# Substitutions in a nanobody designed against CheD

The target was the probable chemoreceptor glutamine deamidase CheD from Betaproteobacteria.

Target sequence: MTVPPATLFPEDARSQPLTEVFLNPGEFHFGGGRTRIRTLLGSCVAISLWHPQRHIGGLCHYMLPSRSGKPVTPPDGRYADEALALFDAAIRRAGCRPEEFVAKVFGGGNMFPGREAKAGLEVGMRNIEQAEALLKARRIPILARHLGGDGHRKLVFDLWSGDAWLAFQEAPRDPTRTHL

Starting nanobody, numbered sequentially along the chain: EVQLVESGGGVVQPGGSLRLSCAASGFTSNNGPMYWYRQAAGIERELIAYIWSDGDANYVDSVKGRFTISRDNSENTMYLQMNSLRAEDTGLYYCAREREFSGSEVYFGGDALHWGQGTLVTVSS

Co-folded model of the target and the binder:
Amino acid sequence: MTVPPATLFPEDARSQPLTEVFLNPGEFHFGGGRTRIRTLLGSCVAISLWHPQRHIGGLCHYMLPSRSGKPVTPPDGRYADEALALFDAAIRRAGCRPEEFVAKVFGGGNMFPGREAKAGLEVGMRNIEQAEALLKARRIPILARHLGGDGHRKLVFDLWSGDAWLAFQEAPRDPTRTHL
Amino acid sequence: EVQLVESGGGVVQPGGSLRLSCAASGFTSNNGPMYWYRQAAGIERELIAYIWSDGDANYVDSVKGRFTISRDNSENTMYLQMNSLRAEDTGLYYCAREREFSGSEVYFGGDALHWGQGTLVTVSS
Repeated sequence: MTVPPATLFPEDARSQPLTEVFLNPGEFHFGGGRTRIRTLLGSCVAISLWHPQRHIGGLCHYMLPSRSGKPVTPPDGRYADEALALFDAAIRRAGCRPEEFVAKVFGGGNMFPGREAKAGLEVGMRNIEQAEALLKARRIPILARHLGGDGHRKLVFDLWSGDAWLAFQEAPRDPTRTHL
Repeated sequence: EVQLVESGGGVVQPGGSLRLSCAASGFTSNNGPMYWYRQAAGIERELIAYIWSDGDANYVDSVKGRFTISRDNSENTMYLQMNSLRAEDTGLYYCAREREFSGSEVYFGGDALHWGQGTLVTVSS
């Protein structure tokens, strides 16, 4: 019989001091308790997963949909398919199934719309499409999304509640394109 | 303005059937999944089924095999066929869809979804 660690029980977690985590590209966090995760997103995508009954979950921050060929061991969180494999392992260790979680998806912006708009848009769009495909394959519902556009995002994810807060900041226009 | 309007609720005996509808209007896209939640008295809303725009459907265990979700994208309408109804299926049934983004600062909490008004289903002997 497996008992979750004490830090995974919601009541104990809610009495703990706030833990703050900054998630860099390619990084991954899974757990529970009063943990606030912050990240910045350009063309990268963050996926939050949260278990509504157990109040555990996490956030990933991937840069690219996949790498050539099949993913290798150990998984590298810079790639979407491997970031979701990190989630799969963490969910299994917690004694849960993926479909018990709910998702929110953020990012996939174009940070350079005036000069490399086509290339930046394509990377962001592919990351978005991959997030949706990987979540659908796991039967994880997407409850919210804030995706695309010309700019970047500041994201805060509160692990104890599954809530997120986001600020989208539009990218500056190319200064050489002054009109009039 | 965006709207989700549920209909088809009513009173049935155990073992009976009902078909719920959710008419969606005012959305700029039909690409996202649509959801059925239910709420029994004194309990928080629970997700029971959802369907992707390509018709791929998912169910929680308690309704699998008894409920069938479908959608008609040309009519912007989602359906829930409920068969073999039980007393514990009694509650308000809500349709929901992810909220369309419209701002530069957004909080994704308990109101992250757009909700209909609900339609009441009562299963009583």

All structures and outcomes were computational predictions, with no experimental confirmation.

## 1. Glu105→Val

Glu105→Val, in CDR3, was expected to reduce affinity sharply relative to the starting design. The glutamate had rested against target Trp165 and Ala167, whereas the variant could not be placed reliably. A short, branched, nonpolar side chain may suit this position less than a long polar one. The starting design remained the running best.

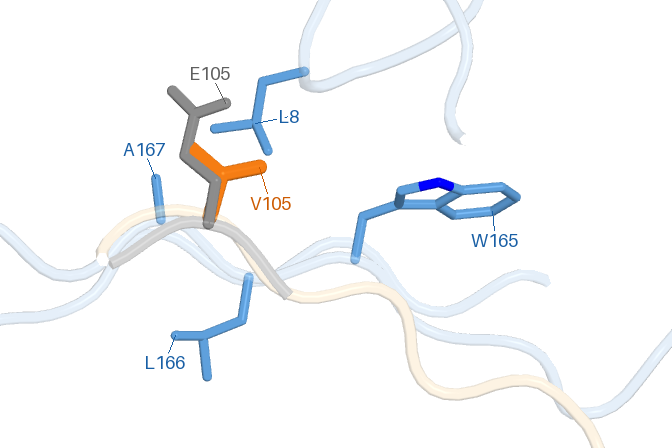
Glu105→Val, with the old side chain in gray, the new one in orange, and target Leu8, Trp165, Leu166 and Ala167 in blue. These views use one predicted model apiece and draw its polar contacts as dashes; the text goes by what most predictions agree on, which may be fewer bonds.

## 2. Asn58→Trp, Gly103→Leu, Tyr107→Phe

With Asn58→Trp in CDR2 and Gly103→Leu and Tyr107→Phe in CDR3, the nanobody was predicted to bind far worse. Asn58 had contacted target Arg139, Gly103 had grazed target His146, and Tyr107 had lain against target Asp163 and Trp165, hydrogen-bonding to the aspartate. No dependable complex emerged. Added bulk at 58 or 103 may have interfered, but no substitution was isolated.

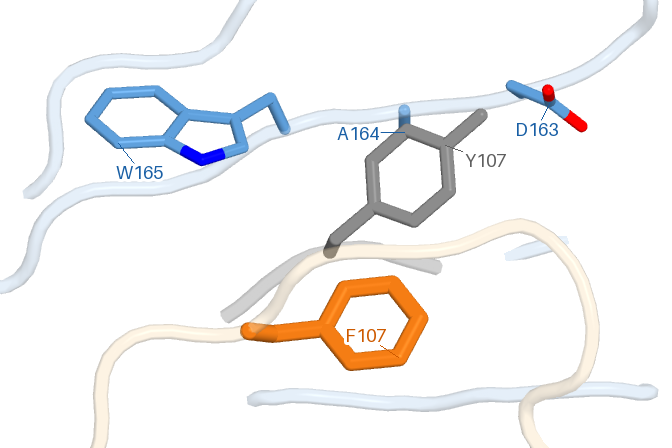
Tyr107→Phe overlaid on the earlier pose, beside target Asp163, Ala164 and Trp165.

## 3. Phe108→Met

Phe108→Met, in CDR3, was expected to enhance affinity. Methionine kept the packing against target Lys104, Phe106 and His146 and the backbone hydrogen bonds to Lys104 and Ala164, but gave up the ring's packing against Ala144, Ala164 and Leu166. Elsewhere, binder Glu98 gained contact with target Ile142 and Leu143, and binder Arg99 formed a backbone bond with Leu143, although binder Tyr35 lost that neighbor. The flexible hydrophobic side chain may have let the loop settle better against the target strands. This variant became the running best.

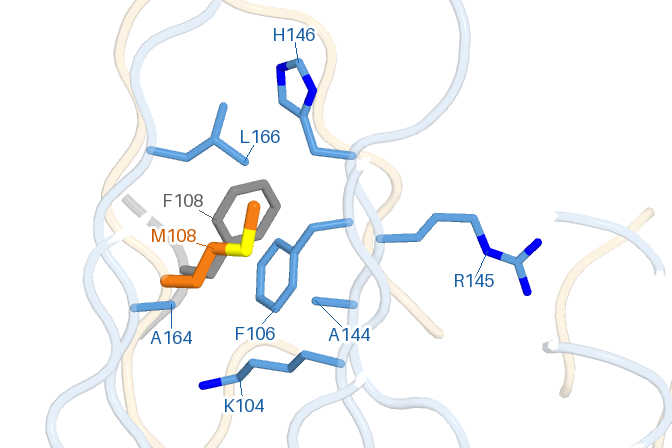
Phe108→Met among target Lys104, Phe106, Ala144, His146, Ala164 and Leu166.

## 4. Trp52→Phe, Glu98→Asp, Met108→Gly

Combining Trp52→Phe in CDR2 with Glu98→Asp and Met108→Gly in CDR3 was expected to hurt greatly. Trp52 had covered target Lys136 and Ile142, Glu98 had formed a salt bridge with target Arg145, and Met108 had reached target Phe106 and His146. The variant's placement was uncertain. Every substitution shrank an interface residue, so lost packing and reach were plausible causes.

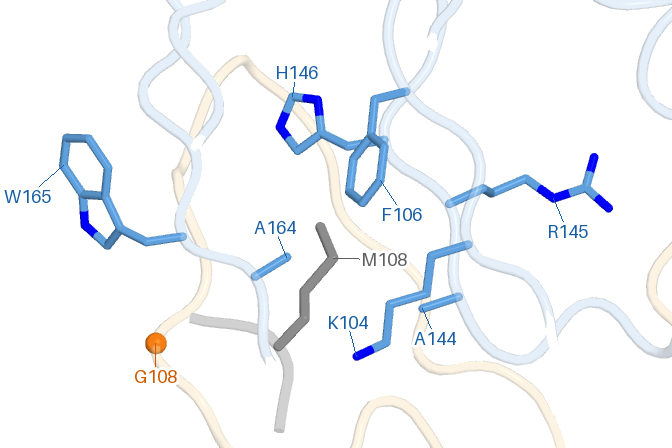
Met108→Gly overlaid on the earlier pose, near target Lys104, Phe106 and His146.

## 5. Glu100→Ile, Phe101→Leu, Met108→Ile

The CDR3 variant carrying Glu100→Ile, Phe101→Leu and Met108→Ile was predicted to bind much worse. Glu100 had touched target Arg145, while Phe101 had bonded to that residue's backbone and leaned on target Ala144 and His146. The new contacts could not be assigned. Removing an acid near arginine, losing the ring or branching the side chain at 108 could each have contributed.

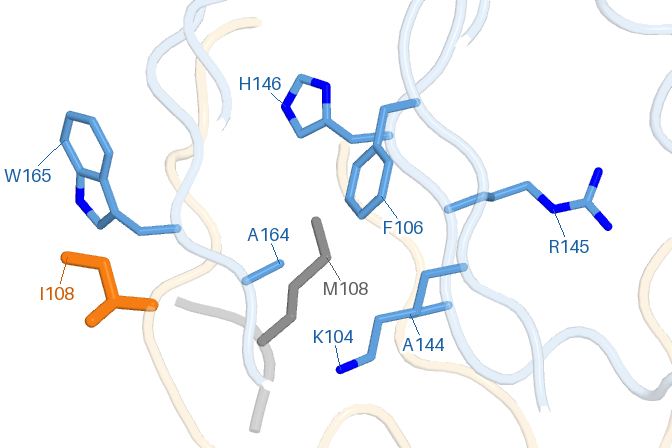
Met108→Ile overlaid on the earlier pose, near target Lys104, Phe106 and His146.

## 6. Tyr107→Phe, Met108→Leu

Together, Tyr107→Phe and Met108→Leu were expected to reduce affinity substantially. Tyr107 had hydrogen-bonded to target Asp163, and Met108 had fitted among target Lys104, Phe106 and His146. Although both substitutions were conservative, no reliable binding mode was found. Branched leucine may have fitted less well than linear methionine, but the pair did not establish this.

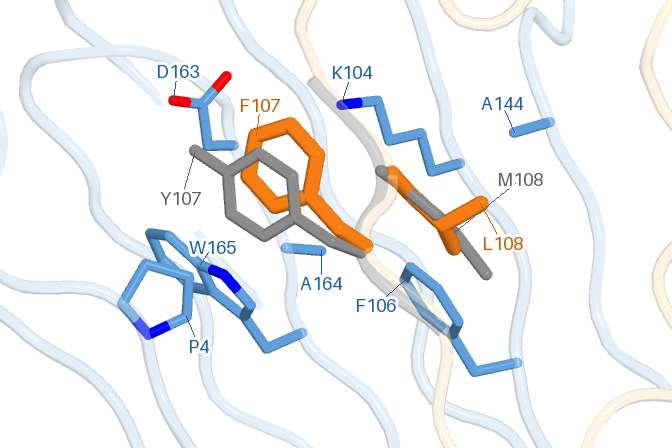
Met108→Leu and Tyr107→Phe, with target Lys104, Phe106, Asp163 and Trp165.

## 7. Ala57→Ser, Arg99→Lys

Ala57→Ser in CDR2, paired with Arg99→Lys in CDR3, was expected to hurt. Ala57 had only brushed target Arg139, and serine made no persistent contact. Lys99 preserved the backbone hydrogen bonds with target Leu143 and Arg145. These small differences did not explain the outcome.

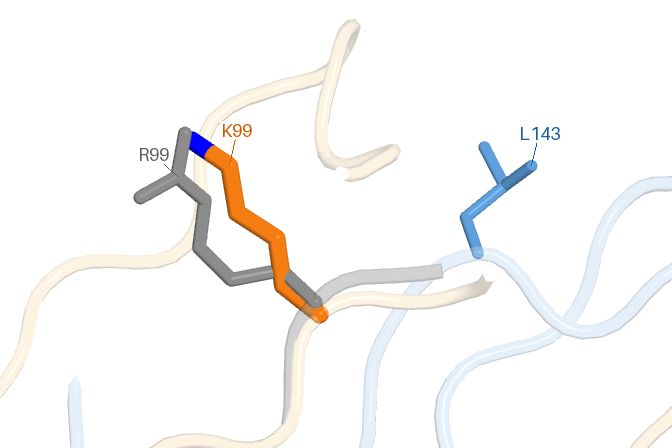
Arg99→Lys beside target Leu143.

## 8. Asp54→Glu, Val106→Ile

A variant with Asp54→Glu in CDR2 and Val106→Ile in CDR3 was predicted to bind far worse. Glu54 retained the salt bridge with target Lys136. Ile106 kept the backbone bond with target Leu166 but lost valine's packing against His146 and Leu166, and binder Trp52 lost contact with target Ile142. The slightly larger side chains may have shifted closely fitted loops. Variant 3 remained the running best.

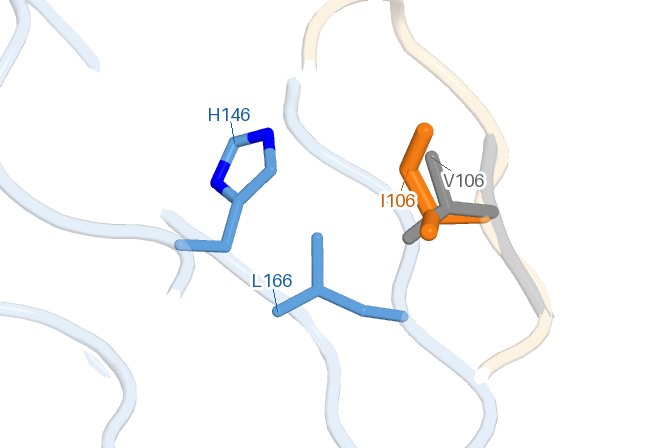
Val106→Ile beside target His146 and Leu166.

## 9. Pro33→Ile, Tyr107→Phe, Gly109→Pro

A variant with Pro33→Ile in CDR1 and Tyr107→Phe and Gly109→Pro in CDR3 was predicted to bind far better. Where Pro33 had made no lasting contact, isoleucine reached the hydrophobic target residues Pro141 and Ile142. Phe107 gave up the hydrogen bond to target Asp163 but lay against both Asp163 and Trp165. Pro109 kept the backbone bond to target Lys104.

Binder Tyr35 regained target Leu143 and binder Trp52 reached target Glu132, while binder residues 99 to 101 lost contacts with target Arg145. Added nonpolar packing and a stiffer CDR3 may have outweighed those losses, though the contributions were not separable. Phe107, also present in variants 2 and 6, was evidently acceptable in this setting. All three substitutions were carried forward.

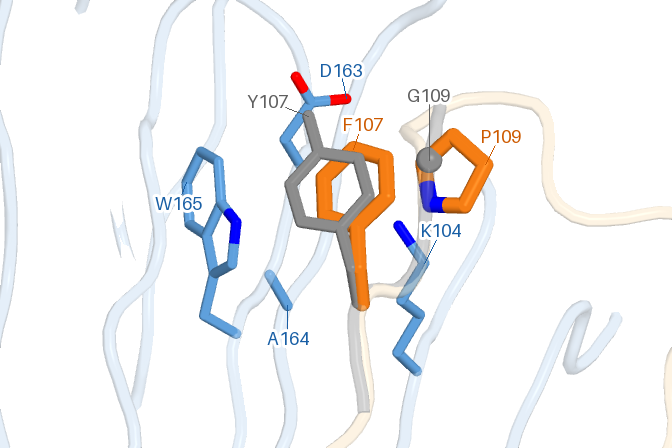
Tyr107→Phe and Gly109→Pro, with target Lys104, Asp163, Ala164 and Trp165.

## 10. Leu113→Gln

Leu113→Gln, in CDR3, was expected to reduce affinity greatly. Leucine had packed against target Leu143, and the glutamine variant had no well-defined position on the target. Because this substitution came alone, it suggested that the nonpolar contact was important for holding the interface or supporting the loop.

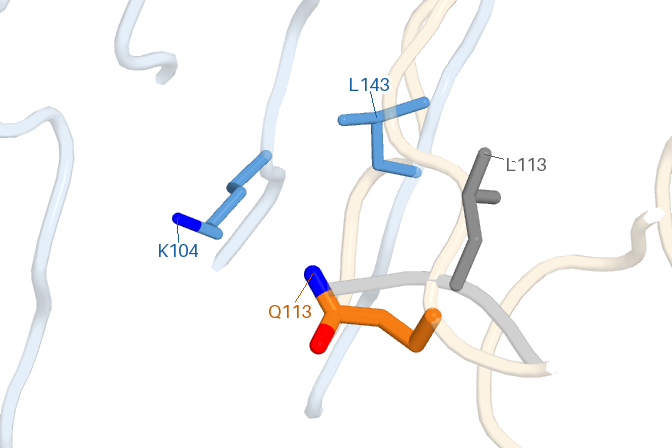
Leu113→Gln overlaid on the earlier pose, near target Lys104 and Leu143.

## 11. Asp56→Glu, Val106→Glu, Gly110→Pro

Asp56→Glu in CDR2, with Val106→Glu and Gly110→Pro in CDR3, was expected to leave affinity about unchanged. Glu56 still touched target Lys136, and Glu106 maintained the backbone bond with target Leu166. Proline, which lacks an amide hydrogen, traded Gly110's backbone bond to target Asp163 for packing against target Trp50, Gly162 and Asp163. Binder Met108 gained packing with target Ala164, while binder Arg99 lost its bond to target Leu143. Gains and losses may have cancelled, and the variant was not retained.

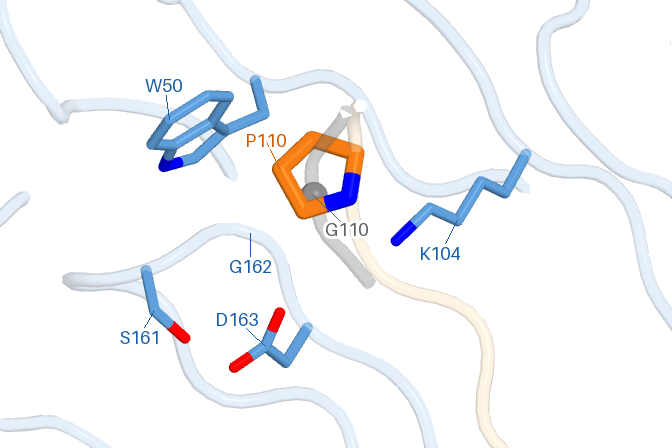
Gly110→Pro near target Trp50, Gly162 and Asp163.

## 12. Tyr50→Pro, Pro109→Gly

Tyr50→Pro in CDR2 and the reversion Pro109→Gly were together expected to hurt. Tyr50 had hydrogen-bonded to the backbone of target Arg139 and rested on Pro141, and proline did neither. Gly109 kept the bond to target Lys104. Binder Ile33, Tyr35 and Trp52 each lost some packing, although Ile33 reached target Arg145 and binder Asp56 and Asn58 gained polar contacts with target Lys136. The missing tyrosine, a looser CDR3 or both could have been responsible.

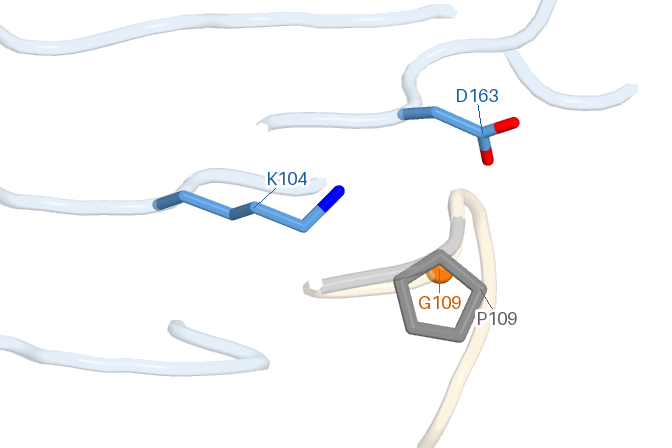
Pro109→Gly beside target Lys104 and Asp163.

## 13. Glu98→Gln, Met108→Phe

With Glu98→Gln and the reversion Met108→Phe, the nanobody was predicted to bind much worse. Neutral Gln98 touched target Arg145 and bonded to the Ile142 backbone, but the salt bridge was gone. Phe108 recovered its broader packing while losing the backbone bond to target Lys104. Binder residues 99 to 101 re-engaged Arg145, including a salt bridge from Glu100, whereas Ile33 and Trp52 lost target Pro141 and Glu132, respectively. The new contacts apparently did not compensate, and variant 9 remained the running best.

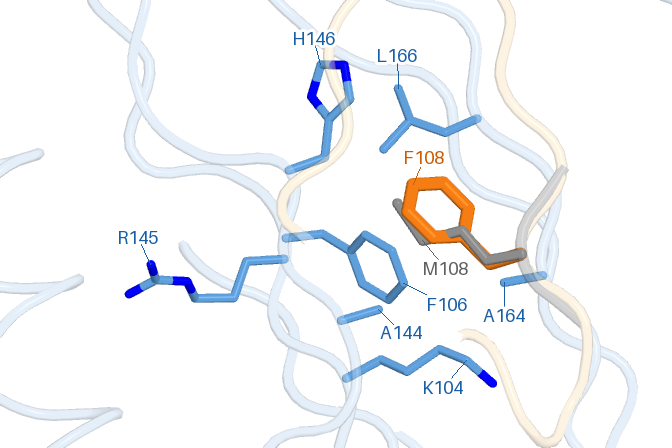
Met108→Phe among target Lys104, Phe106, Ala144, His146, Ala164 and Leu166.

## 14. Arg99→Ala, Glu105→Arg

The CDR3 pair Arg99→Ala and Glu105→Arg was expected to help. Ala99 preserved the backbone bond with target Leu143, which needed no long side chain. Glu105 had only skimmed target Met1, Thr2, Leu166 and Ala167, and Arg105 made marginal contact with Leu166 alone. The contacts offered no clear reason for the gain. This variant became the running best.

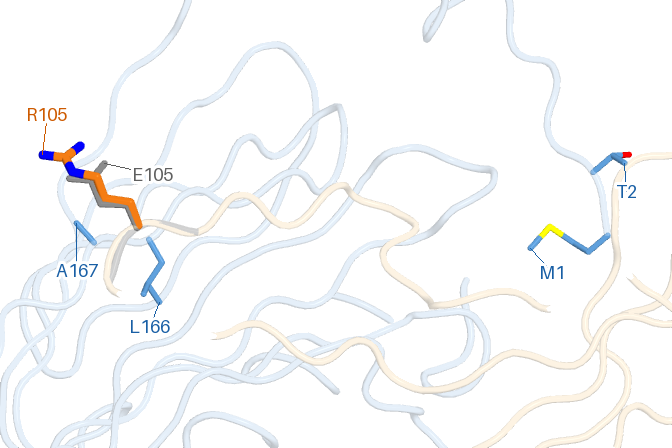
Glu105→Arg near target Met1, Thr2, Leu166 and Ala167.

## 15. Glu98→Tyr, Ser104→Met, Pro109→Asp

Glu98→Tyr, Ser104→Met and Pro109→Asp, all in CDR3, were expected to reduce affinity severely. Glu98 had paired with target Arg145 and touched Ile142 and Leu143, while binder Ser104 and Pro109 had made backbone bonds to target Phe168 and Lys104, respectively. No trustworthy complex was obtained. Losing the acid at 98, as in variant 13, was one possible cause.

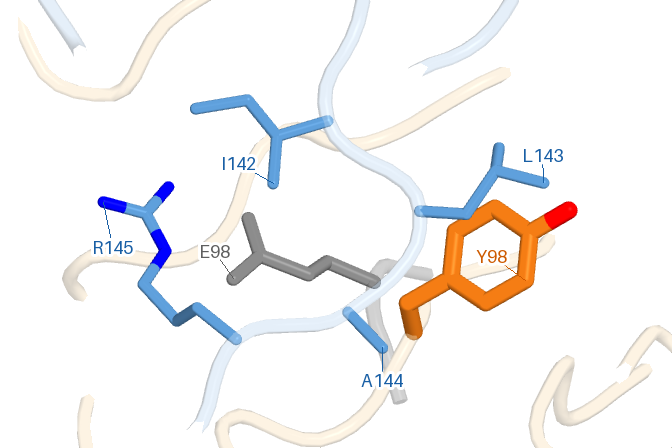
Glu98→Tyr overlaid on the earlier pose, beside target Ile142, Leu143, Ala144 and Arg145.

## Final design and target preferences

Variant 14 was the overall best and was predicted to bind far better than the starting design, with a confidently modelled interface. It carried Pro33→Ile, Arg99→Ala, Glu105→Arg, Tyr107→Phe, Phe108→Met and Gly109→Pro.

Final sequence: EVQLVESGGGVVQPGGSLRLSCAASGFTSNNGIMYWYRQAAGIERELIAYIWSDGDANYVDSVKGRFTISRDNSENTMYLQMNSLRAEDTGLYYCAREAEFSGSRVFMPGDALHWGQGTLVTVSS

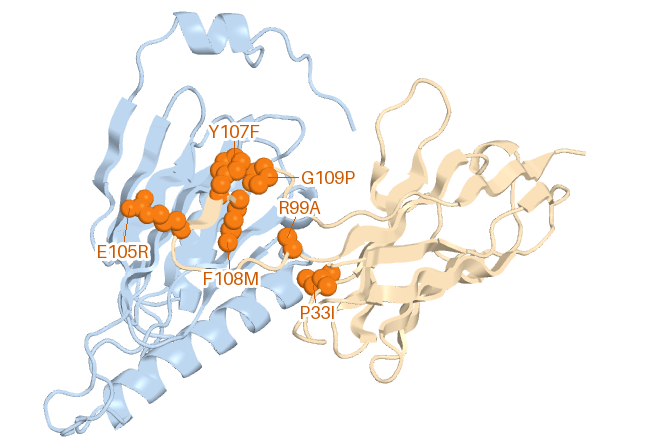
The final complex, with the target in pale blue, the binder in pale orange and side chains that differ from the start as orange spheres.

The predictions favored a CDR3 whose backbone at 104, 106 and 108 paired with target Phe168, Leu166 and Ala164. Methionine at binder position 108 was the only gain shown in isolation, and the best designs flanked it with an aromatic ring at 107 and proline at 109. The target's Pro141–Leu143 patch was best matched by nonpolar or aromatic binder residues at 33, 35, 50, 52 and 113, while acids at 54 and 98 complemented target Lys136 and Arg145.

The predictions most directly disfavored valine at 105 and polar glutamine at 113. Combined substitutions also argued, less conclusively, against replacing Glu98 or Tyr50 and against glycine or a branched side chain at 108.